# Side-chain replacements in a minibinder for a Floricoccus MaoC-like protein

Target, a MaoC-like domain-containing protein from Floricoccus: MIEEIIFSSSDLEKFRLISGDNNSVHDTGLVFGMLIMARIEGILSNKGIKFSEIEYRFLKPLYTEHTATLKIYDSKSFSLFLDAELIGEGEYND

Starting binder, 81 residues: QEREETVEILGLRQRARQPPDLPPDDASLRTVLENQARELAASPDPDAFKRSFRAQLRAVGFNAEQADRLTRAIDLLARRQ

Folding the sequences together gives this model.
Amino acid sequence: MIEEIIFSSSDLEKFRLISGDNNSVHDTGLVFGMLIMARIEGILSNKGIKFSEIEYRFLKPLYTEHTATLKIYDSKSFSLFLDAELIGEGEYND
Amino acid sequence: QEREETVEILGLRQRARQPPDLPPDDASLRTVLENQARELAASPDPDAFKRSFRAQLRAVGFNAEQADRLTRAIDLLARRQ
């Protein structure tokens, strides 16, 4: 199963207000790790996948306006790609 | 050395792992929820605060189930402060 993930600068501004996280590292458009995880969780949930545990391993940064590809495998695992580059991966469990 | 954070929210456990060569991670989800709960506890209109919080989560892309779970989480946390 393949899904696209993209964040805008507006998304980061809104999340900055919600979280109170004013870390300047995000001024470059670096997407908050919490947003990436939340989007992946939401995609799984929207597809009716039930789980009580989710893990994500950040490997490389994701920036606003870049389209990442989420691949969800039958092994209850997933990988996040930016073009051909693996930028993150994880698993979910019942 | 790899950094790891674990947060449990109403029966959902989330783990994040980050290699040391990536930029330092943000405020944890736990910290965000604790801060929002503190604001809720101090709010003159808690129901309006929760409606606004839920709407902000939806606006940034959280689905309805996620927004509801996090709103319930800050409500529970606020009652303990």

The site had three parts. Along the target strand from S52 to F58, the binder's second strand paired through the backbones of R13, R15 and R17. Beside it, target helices presented nonpolar I18, M34, M37 and A38, along with acidic E41, to the binder's strand and helices. Finally, a long binder loop lay across target loops that included D21 and L59 to P61.

All structures and outcomes described here were predicted by computation, and none was checked by experiment. Each round made one or more replacements in the parent, the best design up to that point.

1. The replacement Q14Y, in the binder's second strand, gave a design that was predicted to bind better. Glutamine had hydrogen-bonded to target E41 and rested against I54. Tyrosine kept both interactions and also reached target M37. Its ring probably covered more of the nonpolar surface between the target's helix and strand, while its hydroxyl suited the nearby carboxylate. Q14Y was carried forward.

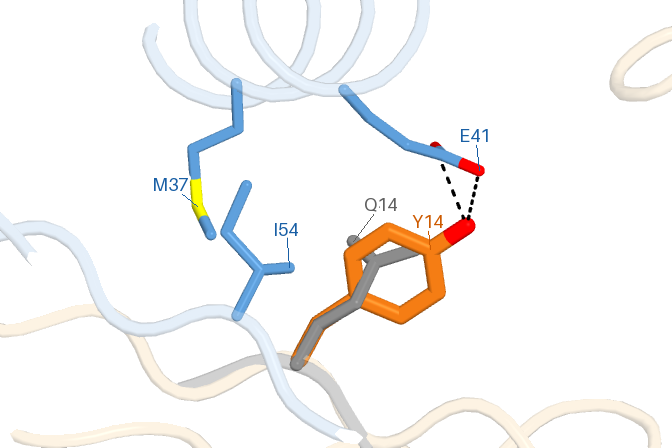
Binder Q14Y with target M37, E41 and I54, showing the old side chain in gray, the new one in orange and the target residues in blue. The close-ups each come from a single predicted structure, whose polar contacts are dashed; the text goes by what most predictions agree on, which may be fewer bonds.

2. With N63Q, in the loop before the binder's third helix, predicted binding was worse. Asparagine had formed hydrogen bonds to target N46 and the backbone of G42, whereas glutamine merely lay against G42. Both side chains end in an amide, so the extra methylene probably carried that group out of position. N63 was retained.

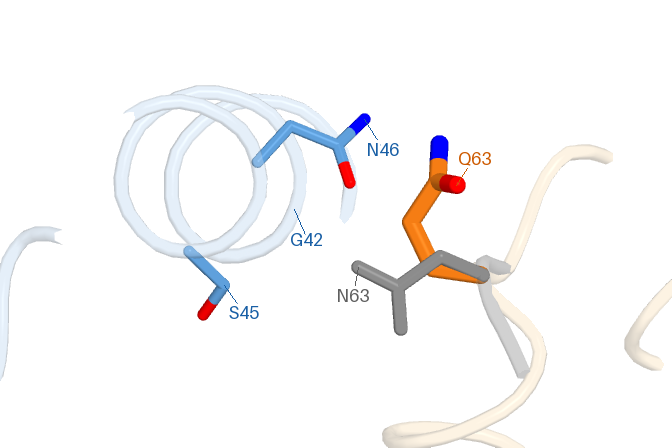
Binder N63Q beside target G42, S45 and N46.

3. This round combined L12S, Y14W and R17Q in the second strand, and the design was predicted to bind far worse. Serine gave up leucine's packing against target E41 and only grazed F51 and S52. Tryptophan kept tyrosine's partners and added target A38. Glutamine preserved the strand pairing but exchanged the salt bridge to target E55 for a hydrogen bond. Lost packing, lost charge or the bulkier ring could each have contributed, and all three replacements were discarded.

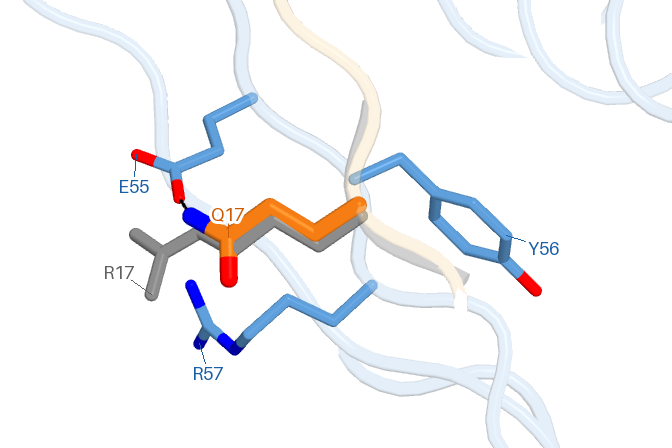
Binder R17Q with target E55, Y56 and R57.

4. Y14A, on the same strand, was predicted to bind far worse than the parent. Alanine scarcely reached target M37 and I54 and could not hydrogen-bond to E41. Removing the ring and hydroxyl presumably left this patch uncovered, which suggested that position 14 was a major anchor. Tyrosine stayed.

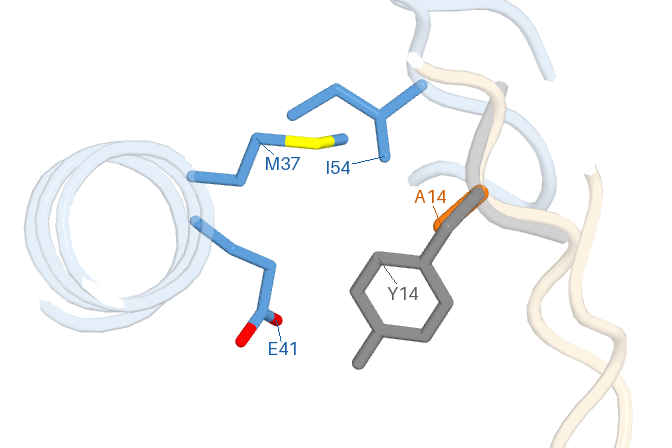
Binder Y14A facing target M37, E41 and I54.

5. In the binder's first helix, V32I left predicted binding about the same. Valine and isoleucine both rested against target S19, and the added carbon found no new partner. The parent kept valine.

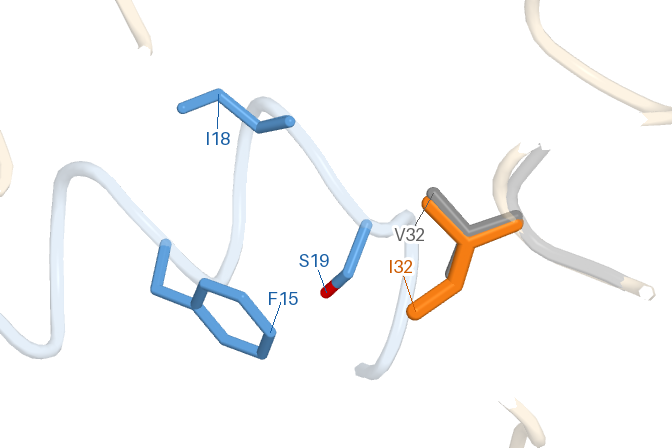
Binder V32I near target F15, I18 and S19.

6. A design carrying L29Y, also in the first helix, was predicted to bind better. Both leucine and tyrosine lay against target M34, so the gain did not come from a new partner for this side chain. Aromatic rings often pack favorably against methionine, which offered one explanation. Binder V32 now touched target M34 as well, although other contacts came and went around the interface. L29Y joined Q14Y in the parent.

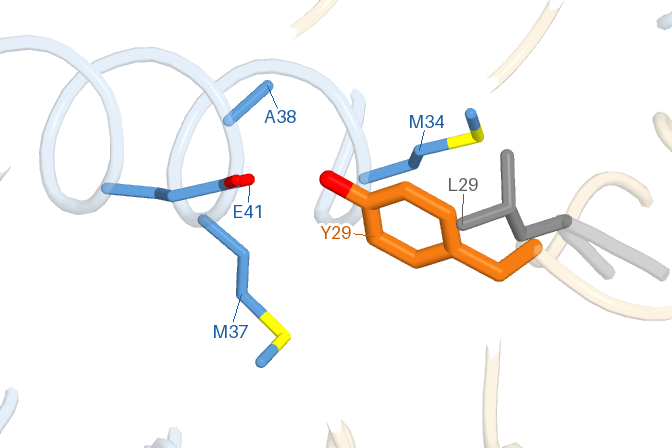
Binder L29Y with target M34, M37, A38 and E41.

7. A59G, in the second helix, made no appreciable difference to predicted binding. Alanine had only brushed target D11 and K14, and glycine did the same, so the methyl group apparently contributed little to the interface. The parent was unchanged.

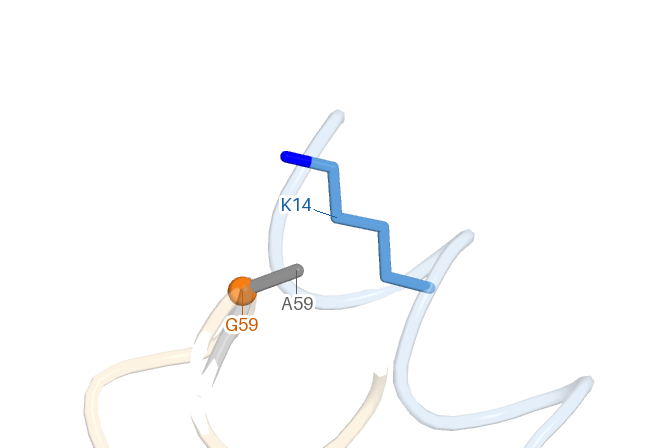
Binder A59G beside target K14.

8. The strand replacement L12Q was predicted to bind worse. Leucine had spread across target E41, F51, S52 and E53. Glutamine made a hydrogen bond to the backbone of F51 but packed against that residue alone. The new polar bond apparently did not repay the loss of broader nonpolar contact, and leucine was kept.

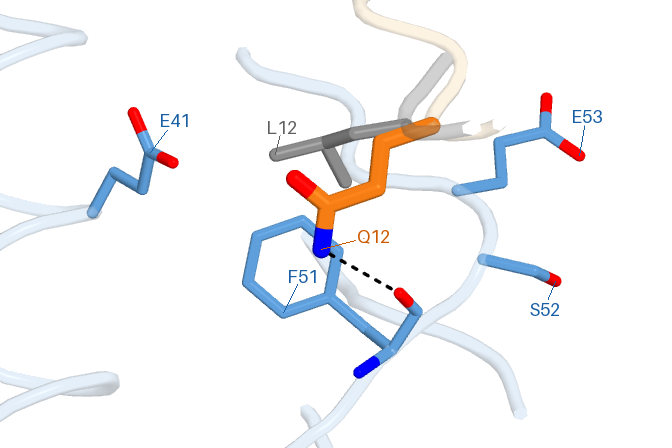
Binder L12Q with target E41, F51, S52 and E53.

9. When L12Q was combined with A16V in the strand and D26L in the long loop, predicted binding was far worse. Q12 again packed only against target F51, this time hydrogen-bonding to E41. V16 met target M37 and F58 more fully than alanine had. Binder D26 had hydrogen-bonded to target N23 and made a backbone hydrogen bond with D21, despite their like charges, but leucine held no lasting contact. Since the loss exceeded that from L12Q alone, the detached loop residue was a plausible cause, although A16V could not be excluded. None was adopted.

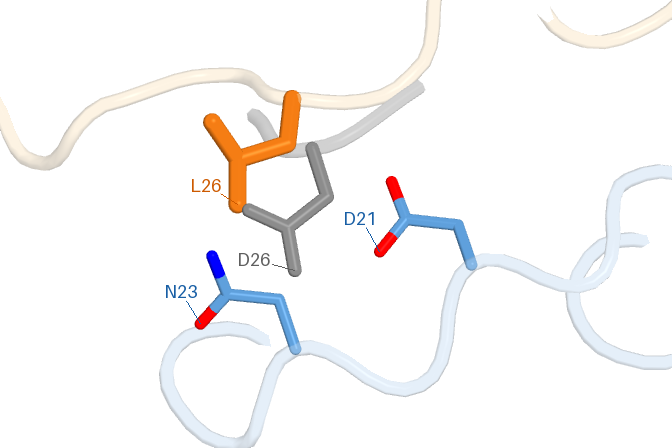
Binder D26L near target D21 and N23.

10. V32A shortened a side chain in the first helix, and the design was predicted to bind worse. In this parent, valine touched both S19 and M34 of the target, while alanine reached only S19. Together with the tolerance of isoleucine in round 5, this suggested that the position needed at least valine's nonpolar bulk. V32 remained.

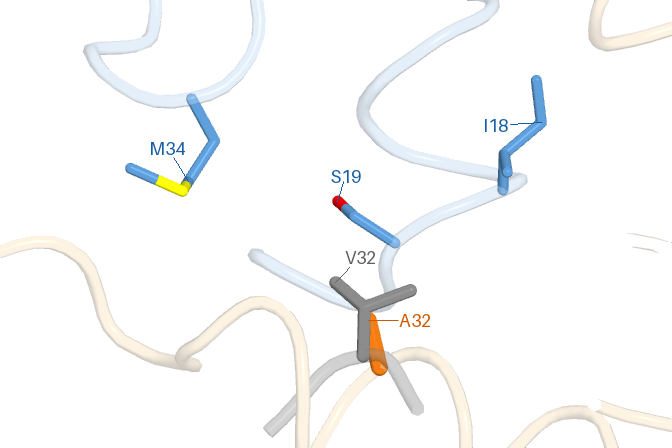
Binder V32A with target I18, S19 and M34.

11. The design with Q56L, in the second helix, was predicted to bind about as well as the parent. Either side chain leaned on target I18, so making this contact more hydrophobic brought no evident advantage. Glutamine was retained.

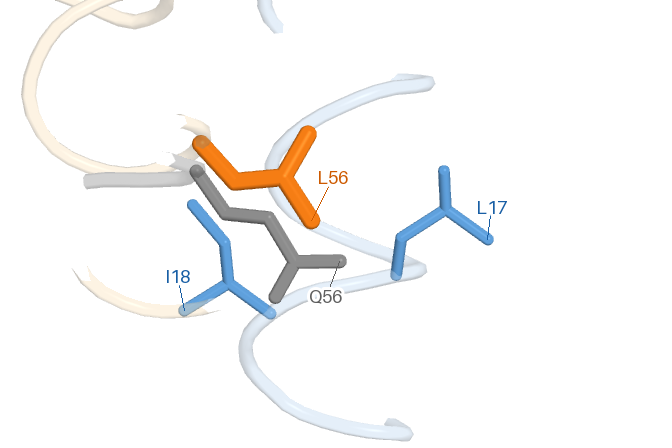
Binder Q56L beside target L17 and I18.

12. L12Y and Y14F in the strand, together with V60L in the second helix, made predicted binding far worse. Y12 gained a hydrogen bond to target E41 but lost contact with E53. F14 kept the ring's packing but lacked the hydroxyl that had bonded to E41. Binder L60 added target D11 and F15 to valine's partners, along with a backbone hydrogen bond to R39. The added contacts therefore did not signal a better design. The missing hydroxyl or crowding by the larger residues might have been responsible, but no replacement was tested alone. The parent stood.

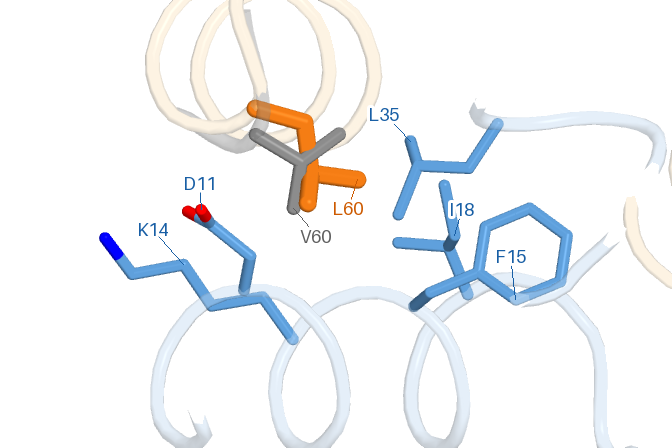
Binder V60L among target D11, K14, F15, I18 and L35.

13. Predicted binding was essentially unchanged by R13S in the second strand. Serine, like arginine, paired with the backbones of target S52 and I54 and touched E53. This position seemed to work mainly through its main chain. R13 stayed in the parent.

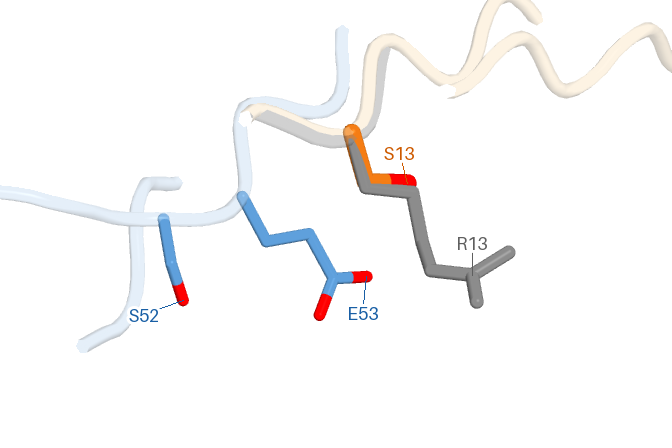
Binder R13S with target S52 and E53.

14. P19A in the long loop, N35R in the first helix and A59G in the second were introduced together, and the design was predicted to bind better. Proline, which has no backbone NH, had only skimmed target F58 and L59. Alanine formed a main-chain hydrogen bond with F58, apparently extending the strand pairing. R35 lay against target S19 and G20, where asparagine had hardly reached S19. G59 remained marginal, and A59G alone had been neutral in round 7. The gain thus probably came from P19A, N35R or both. All three were carried forward.

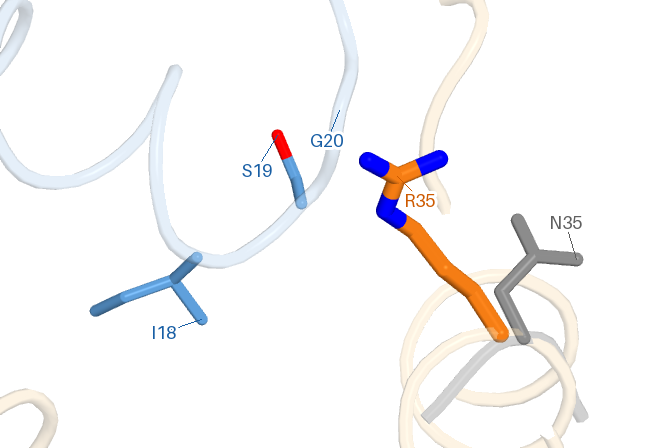
Binder N35R beside target I18, S19 and G20.

15. E2W, near the binder's amino terminus, was predicted to bind about equally well. Glutamate had formed a salt bridge with target R57, whereas tryptophan settled against target L59. The salt bridge from binder R15 to target E53 also disappeared. Either these charge pairs mattered little or the new packing offset their loss. E2 was kept.

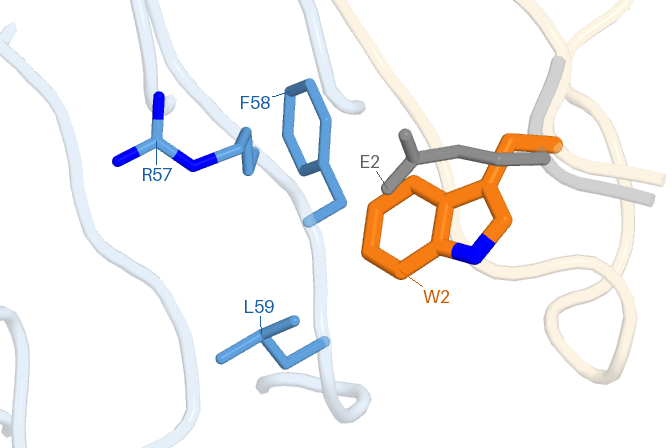
Binder E2W with target R57, F58 and L59.

16. After the charge reversal R17E in the second strand, the design was predicted to bind worse. Backbone pairing with target Y56 and F58 survived, but the salt bridge to E55 gave way to neighboring negative charges. Binder E2 also lost its hold on target R57. Exchanging attraction for repulsion at E55 was the likeliest explanation, and R17 was retained.

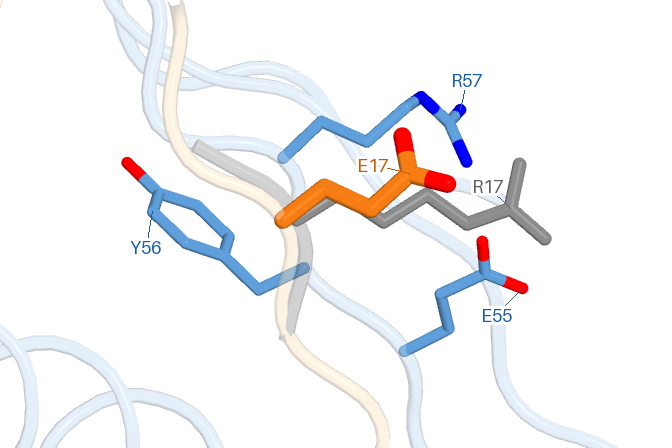
Binder R17E facing target E55, Y56 and R57.

The best design was the one from round 14. It carried Q14Y, P19A, L29Y, N35R and A59G, had a confidently modelled interface, and was predicted to bind far better than the starting binder.

Final binder: QEREETVEILGLRYRARQAPDLPPDDASYRTVLERQARELAASPDPDAFKRSFRAQLRGVGFNAEQADRLTRAIDLLARRQ

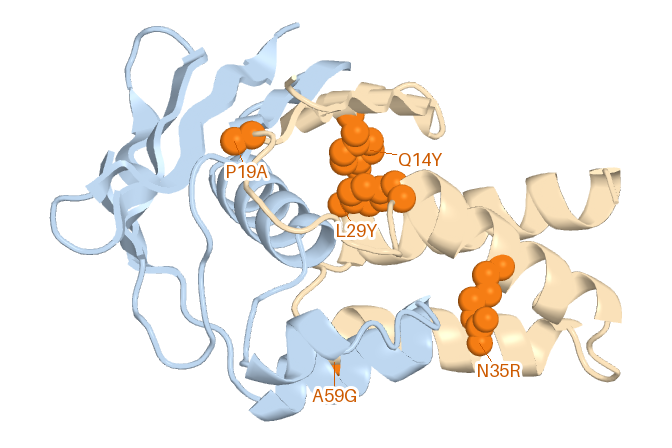
The final complex, with the target in pale blue, the binder in pale orange and the side chains that differ from the start as orange spheres.

For this target, the predictions favored a binder strand paired along target S52 to F58, with three side chains standing out. Tyrosine at binder position 14 covered target M37 and I54 while hydrogen-bonding to E41, leucine at 12 lay over target F51 and S52, and arginine at 17 complemented target E55. Around target M34 and S19, they favored tyrosine at binder position 29 and a branched nonpolar residue at 32. Asparagine at 63 suited target N46. Alanine at 19, aspartate at 26 and arginine at 35 had support only from combined replacements, while binder positions 2, 13, 56 and 59 each tolerated the one alternative tried.

The changes to avoid, according to the same predictions, were shrinking binder position 14 or 32 to alanine, putting a polar residue in place of L12, lengthening the amide at 63, and placing a negative charge at 17 beside target E55.